Engineer: The target is bacterial pyridoxine/pyridoxamine 5'-phosphate oxidase: MEKITQTNPFKAFAQWLDEAKEAEPDNHNAMTLASINAAGRPSARIVLLKEWDEAGFVFYTNLASRKARDLAASNAVALLFHWKSLERQIRIEGFASPVSDAQADRYFAGRPRASQIGAWASKQSAPMPGGRDEFQAAIEHYEQKFAGGPVPRPPFWSGFRLKPDLFEFWQEEPFRLHHRVIFKPHARGERAPDDWERTILYP

The starting minibinder is: GEEELIEKAMEGLSPEEQEQFMSLLEALDEKGDAESQMSAALVIRFLAKGLRADAKEALAEYSDDIELFEKYAGLFSN

Computed backbone of the complex, before any changes:
């Protein structure tokens, strides 16, 4: 099992994500998003990682969803990747902020048309007692409304970027101590070549 | 109608996947909230178009139920 030797957590993340893609090609980008509402109560659900770089980790959602309402109330979040076949976990903590309109527009324009239409229908279906038939009718309405042209991004559909301030890489080892490697930003005022302090912990 | 979309979705699924698909729809219908109903509607339409990855995304995007996602994520493989 290869140890985490990188001093940059994004490079370590890239390596583990690549290995996860080979081992779990259908689910490697699924992650748990933990969020907090205005009352301080946590909730969690699966989201799919859409893009990431050293500025952070991005997902997109309906802004009326529970997860988006939580982020509007408190931007403190956590992400968890769990790759069972590799016996690995990555925990990421940090703060979410909205992506720019330009970034959201660009991402939305690349979605399949059915997904674009579904995003529009998602607002019209809220508090509808008619169930799924009303959602299907809303979808048909927007398919017709935008027929023959591009579907613009609805203002209630956008993305969030988590800017990380903690990474924990966890790997189970047979017959030995499992490894935990934690990355945190250097203390304020310190000069460091990688901007991250790496700590290796044992159970 | 939705029945026609479900029939089209089934055409792209194995018999085992068809059973999982119907089980998922029943589970989402039993929850009954707007997010579950929206997930179901989009999953049906994406599978009717053969877009399994997008159907998985719709389930994740609109359902906040980790157990449902974990149980049925395999339906969207391939």
């Amino acid at each position: 099992m290869e140890k985490i030797t990188q001093t940059n957590p994004f490079k370590a993340f890239a390596q583990w994500l690549d290995e996860a893609k080979e081992a779990e090609p259908d689910n490697h980008n699924a992650m748990t998003l933990a969020s907090i509402n205005a009352a301080g109560r946590p909730s969690a659900r699966i989201v799919l990682l859409k893009e990431w770089d050293e500025a952070g980790f991005v997902f997109y959602t309906n802004l009326a969803s529970r997860k988006a309402r939580d982020l509007a109330a408190s931007n403190a979040v956590a992400l968890l990747f769990h790759w069972k076949s590799l016996e690995r976990q990555i925990r990421i903590e940090g703060f979410a902020s909205p992506v720019s309109d330009a970034q959201a527009d660009r991402y939305f324009a690349g979605r399949p048309r059915a997904s674009q239409i579904g995003a529009w229908a998602s607002k019209q279906s809220a508090p509808m007692p008619g169930g799924r038939d009303e959602f299907q009718a809303a979808i048909e309405h927007y398919e017709q409304k935008f027929a023959g042209g591009p579907v613009p991004r609805p203002p209630f559909w956008s993305g969030f970027r988590l800017k990380p301030d903690l990474f924990e890489f966890w790997q189970e080892e047979p017959f030995r101590l499992h490894h935990r490697v934690i990355f945190k930003p250097h203390a304020r005022g310190e000069r460091a070549p990688d901007d991250w302090e790496r700590t290796i912990l044992y159970p | 109608g939705e029945e026609e979309l479900i029939e089209k979705a089934m055409e792209g699924l194995s018999p085992e996947e068809q059973e999982q698909f119907m089980s998922l729809l029943e589970a989402l219908d039993e929850k009954g909230d707007a997010e579950s109903q929206m997930s179901a509607a989009l999953v049906i339409r994406f599978l009717a178009k053969g877009l399994r990855a997008d159907a998985k995304e719709a389930l994740a995007e609109y359902s906040d139920d980790i157990e449902l996602f974990e149980k049925y994520a395999g339906l969207f493989s391939n």

Analyst: All structures and binding effects here come from computation, not measurement.

Engineer: Binder Lys49, in helix 3, grazes target Ala114. What happens to binding when the binder carries K49Q?

Analyst: Predicted binding stays level. Gln49 grazes the same alanine, suggesting the positive charge is dispensable. The starting design remains the parent sequence.

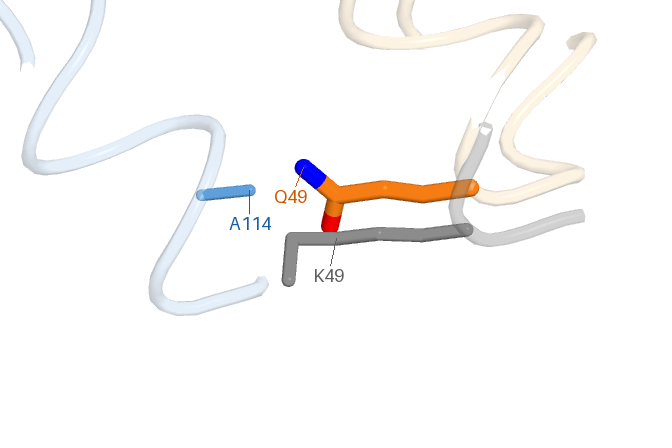
K49Q beside target Ala114, with the old side chain gray, the new one orange and target residues blue. Only one of the repeated predictions is pictured each time, with dashes for its possible hydrogen bonds; only those that persist from model to model count as bonds in the text.

Engineer: Binder Lys31, in helix 2, has no lasting target contact. Does K31A tend to improve or spoil binding?

Analyst: It seems to do neither in the predictions. Alanine is also out of contact, which likely explains this, and the substitution is dropped.

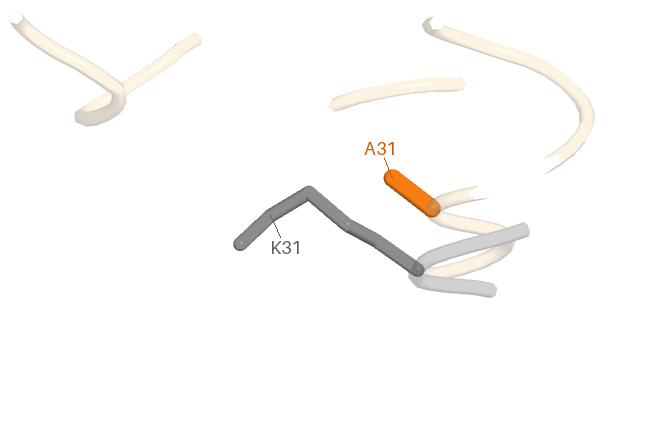
K31A, with no target residue near enough to draw.

Engineer: Binder Ile44, in helix 3, brushes target Arg132. With I44L, is binding tightened or loosened?

Analyst: Seemingly neither, as modelled. Leu44 makes no regular target contact, so that light touch probably matters little. Ile44 stays.

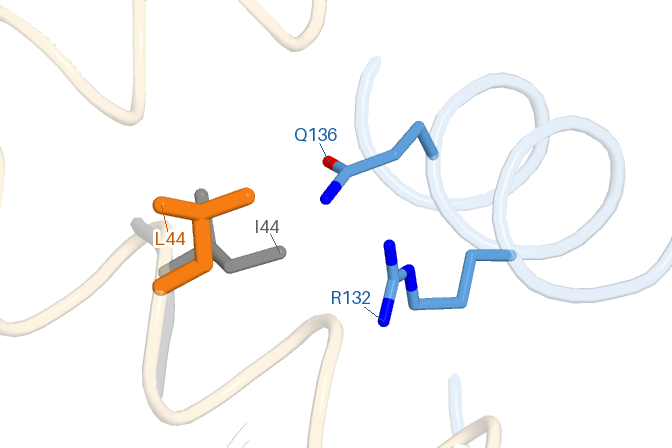
I44L near target Arg132 and Gln136.

Engineer: Binder Ala40, in helix 3, rests against target Arg132. Is the A40Y candidate worse at binding than the parent sequence?

Analyst: No, it's predicted to be better, and A40Y is carried forward. Tyr40 lies against the same arginine. Elsewhere, binder Leu51 meets target Pro112 and binder Glu61 hydrogen-bonds to target Thr61, while some contacts lapse, including binder Glu2's packing against target Arg132. The benefit may reflect these shifts more than the ring itself.

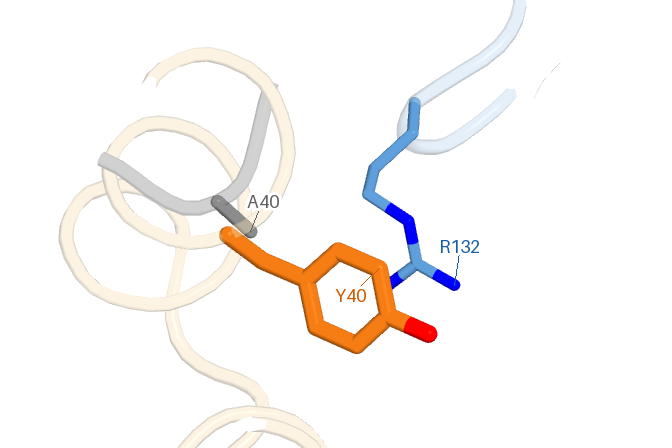
A40Y beside target Arg132.

Engineer: Binder Leu25, in helix 2, doesn't consistently reach the target. Does L25I gain or lose affinity?

Analyst: Neither; computed affinity is conserved. Isoleucine doesn't reach it either, and presumably serves as a similar hydrophobic filler. Leu25 stays.

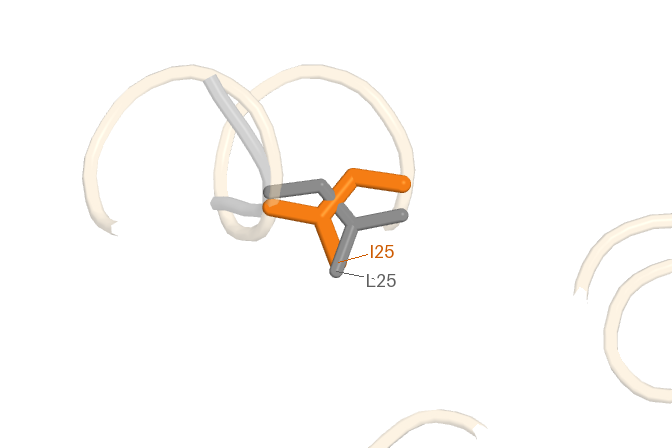
L25I, with no target residue close enough to show.

Engineer: Binder Asp54, in helix 4, sits against target Pro112 and hydrogen-bonds to target Ser115. What happens with D54Y?

Analyst: Predicted binding deteriorates sharply, so Asp54 stays. The candidate can't be placed reliably on the target, leaving its contacts unknown. A bulky ring may not fit where the small acidic group makes its hydrogen bond.

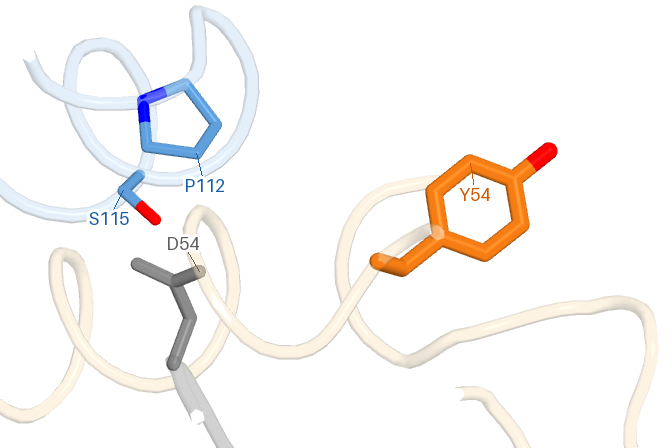
D54Y laid onto the parent sequence's pose, with target Pro112 and Ser115.

Engineer: In the binder's loops, Leu51 leans on target Pro112 and Asn78 skims target Asp26. Does L51K+N78Y tend to improve or spoil binding?

Analyst: It tends to spoil predicted binding, and both are dropped. Neither new residue holds a target contact, and binder Arg45 loses its salt bridge to target Glu143, among other shifts. Losing leucine's nonpolar contact with the proline is a plausible cause, but the two substitutions aren't separated.

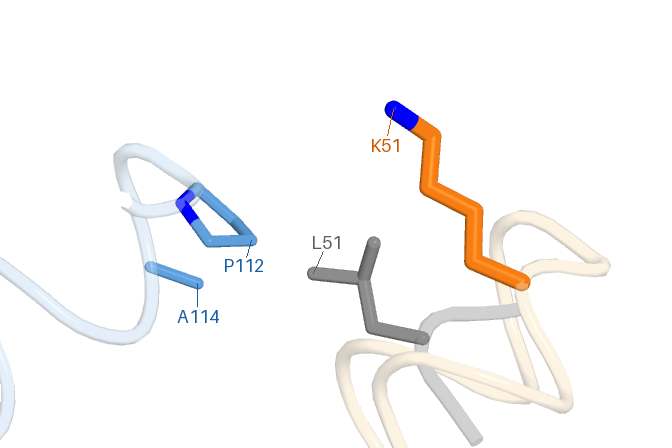
L51K near target Pro112 and Ala114.

Engineer: Binder Phe46, in helix 3, lies against target Ala114 and Ser115. With F46Y, is binding tightened or loosened?

Analyst: Tightened, by the look of the prediction, so F46Y joins A40Y in the parent sequence. Tyr46 keeps the serine contact but leaves the alanine, and binder Leu42 now meets target Gly118. The hydroxyl may reposition the ring, letting helix 3 settle against these small residues.

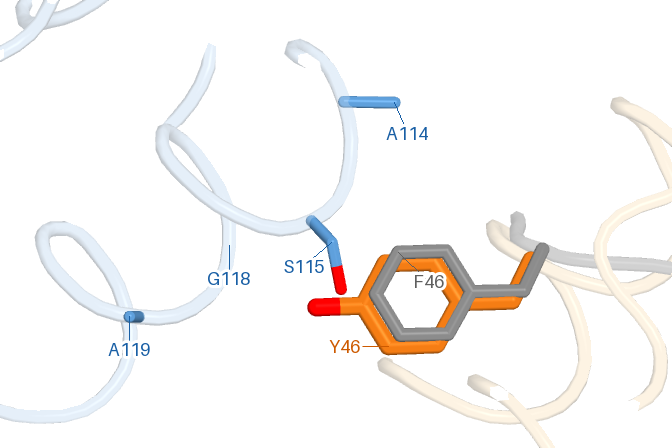
F46Y among target Ala114, Ser115, Gly118 and Ala119.

Engineer: Binder Tyr40 rests on target Arg132. Is the Y40A reversal worse at binding than the parent sequence?

Analyst: No, they're predicted to be comparable. Ala40 still touches that arginine, and binder Glu2 packs against it again, perhaps compensating. The ring looks unnecessary in this background, though the parent sequence keeps it.

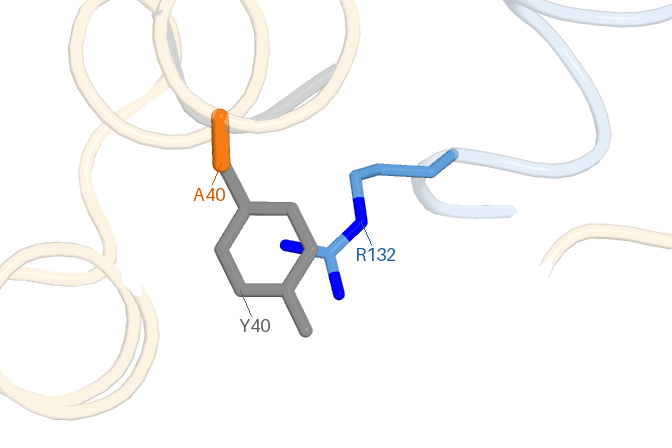
Y40A beside target Arg132.

Engineer: Binder Glu11, in helix 1, has no stable target partner, while Tyr40 has target Arg132. Does E11K+Y40A gain or lose affinity?

Analyst: Neither; expected affinity is conserved, and the parent sequence stands. Lys11 finds no partner, Ala40 only grazes the arginine, and binder Glu70 loses its salt bridge to target Lys84. The charge reversal is probably tolerated because it lies outside the interface.

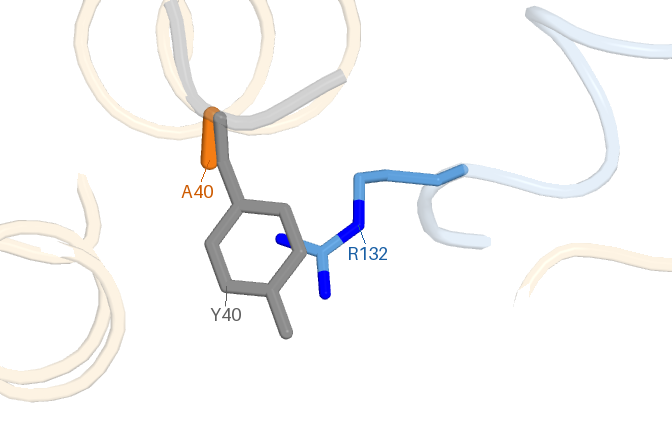
Y40A from E11K+Y40A, with target Arg132.

Engineer: Binder Leu51 touches target Pro112, and binder Ile66, in helix 5, sits against target Arg45 and Ile46. What happens with L51Y+I66Q?

Analyst: Modelled binding deteriorates greatly, so neither is kept. Tyr51 touches target Pro112 and Ala114, Gln66 retains only target Ile46, and binder Leu42 leaves target Gly118. A polar amide may suit the hydrophobic patch poorly, or tyrosine may crowd the loop; either could be responsible.

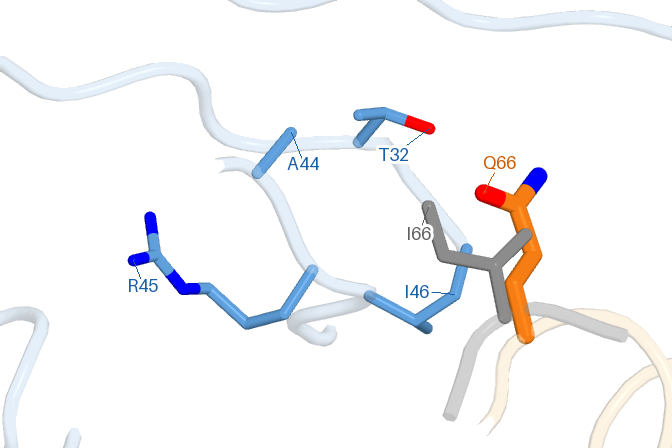
I66Q among target Thr32, Ala44, Arg45 and Ile46.

Engineer: Binder Lys31 is off the interface, while Lys49 now rests on target Ala114. Does K31A+K49Q tend to improve or spoil binding?

Analyst: It is predicted to do neither, like each substitution alone. Ala31 remains clear of the target and Gln49 just brushes the alanine. Neither lysine seems essential, and the parent sequence is unchanged.

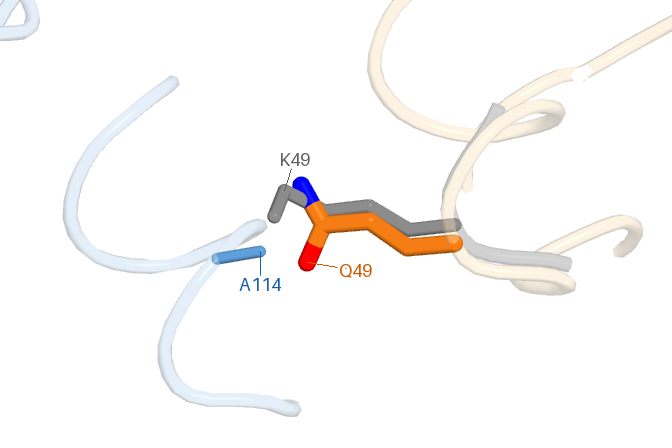
K49Q from K31A+K49Q, with target Ala114.

Engineer: Binder Arg45, in helix 3, contacts target Ile139 and forms a salt bridge with target Glu143. Binder Lys56, in helix 4, hydrogen-bonds to the backbone of target Asp26. With R45Y+K56T, is binding tightened or loosened?

Analyst: Tightened, as modelled, and both enter the parent sequence. Tyr45 gives up the salt bridge but nestles against target Ala114, Phe135 and Ile139, hydrogen-bonding to the alanine's backbone. Thr56 has no lasting target contact. Binder Tyr46 also gains a hydrogen bond to the backbone of target Ser115. A ring with a polar tip plausibly suits this largely nonpolar patch, though the gain belongs to the pair.

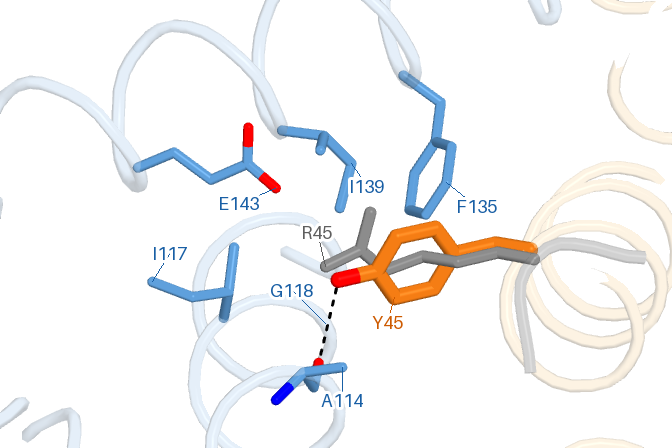
R45Y near target Ala114, Phe135, Ile139 and Glu143.

Engineer: Binder Lys49 still lies against target Ala114. Is the K49R candidate worse at binding than the parent sequence?

Analyst: No, their computed binding is comparable. Arg49 only skims target Ala114 and Glu143, apparently too lightly for useful charge pairing. Lys49 stays.

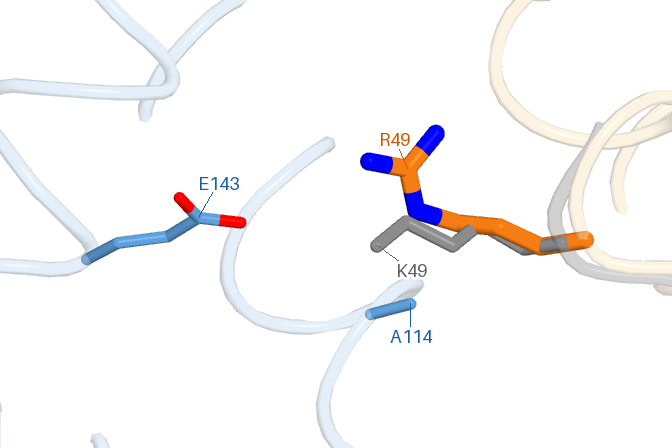
K49R near target Ala114 and Glu143.

Engineer: Binder Tyr45 contacts target Ala114, Phe135 and Ile139, with that backbone hydrogen bond. Does Y45L gain or lose affinity?

Analyst: It loses predicted affinity, so Tyr45 stays. Leu45 keeps target Phe135 and Ile139 but loses both the packing and the hydrogen bond at target Ala114, which binder Leu51 also leaves. Hydrophobicity alone seems unable to replace tyrosine's reach and hydroxyl.

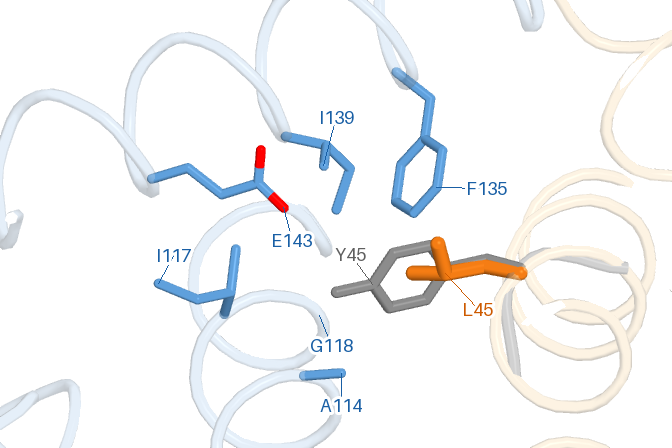
Y45L near target Ala114, Gly118, Phe135 and Ile139.

Engineer: Which design comes out best overall?

Analyst: The one carrying A40Y+R45Y+F46Y+K56T, predicted to bind far better than the start, with a confidently modelled interface: GEEELIEKAMEGLSPEEQEQFMSLLEALDEKGDAESQMSYALVIYYLAKGLRADATEALAEYSDDIELFEKYAGLFSN

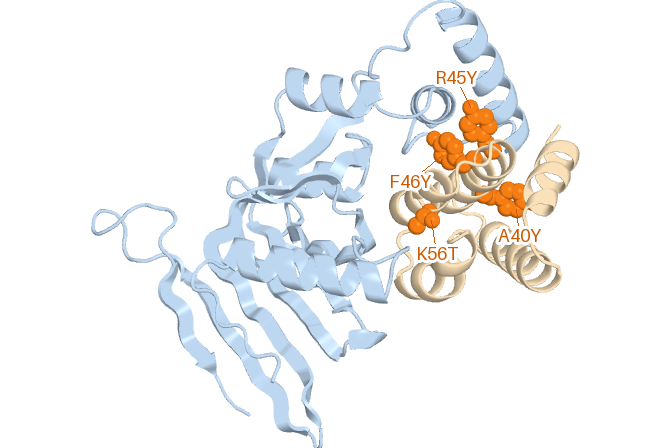
The whole final complex, with the target pale blue, the binder pale orange and side chains that differ from the start as orange spheres.

Engineer: What does this target want from a binder?

Analyst: The predictions favor tyrosines at binder positions 45 and 46, combining ring packing with hydrogen bonds to the target backbone at Ala114 and Ser115. Nonpolar binder Met38, Ala41 and Leu42 help cover target Phe135. Acidic binder Glu2 and Asp29 pair with target Arg132, beside which binder position 40 accepts tyrosine or alanine once Tyr46 is present.

On binder helix 4, they favor keeping the small, acidic Asp54, which joins Glu57 in pairing with target Arg111, while binder Glu61 pairs with target Lys67. They also favor retaining aliphatic binder Leu51 against target Pro112 and binder Ile66 against target Ile46, though that evidence comes from paired substitutions.

The binder changes to avoid are a bulky ring at 54, leucine in place of Tyr45, and the combinations L51K+N78Y and L51Y+I66Q. The substitutions tried at binder positions 11, 25, 31, 44 and 49, outside the interface or at its edge, leave predicted binding about level.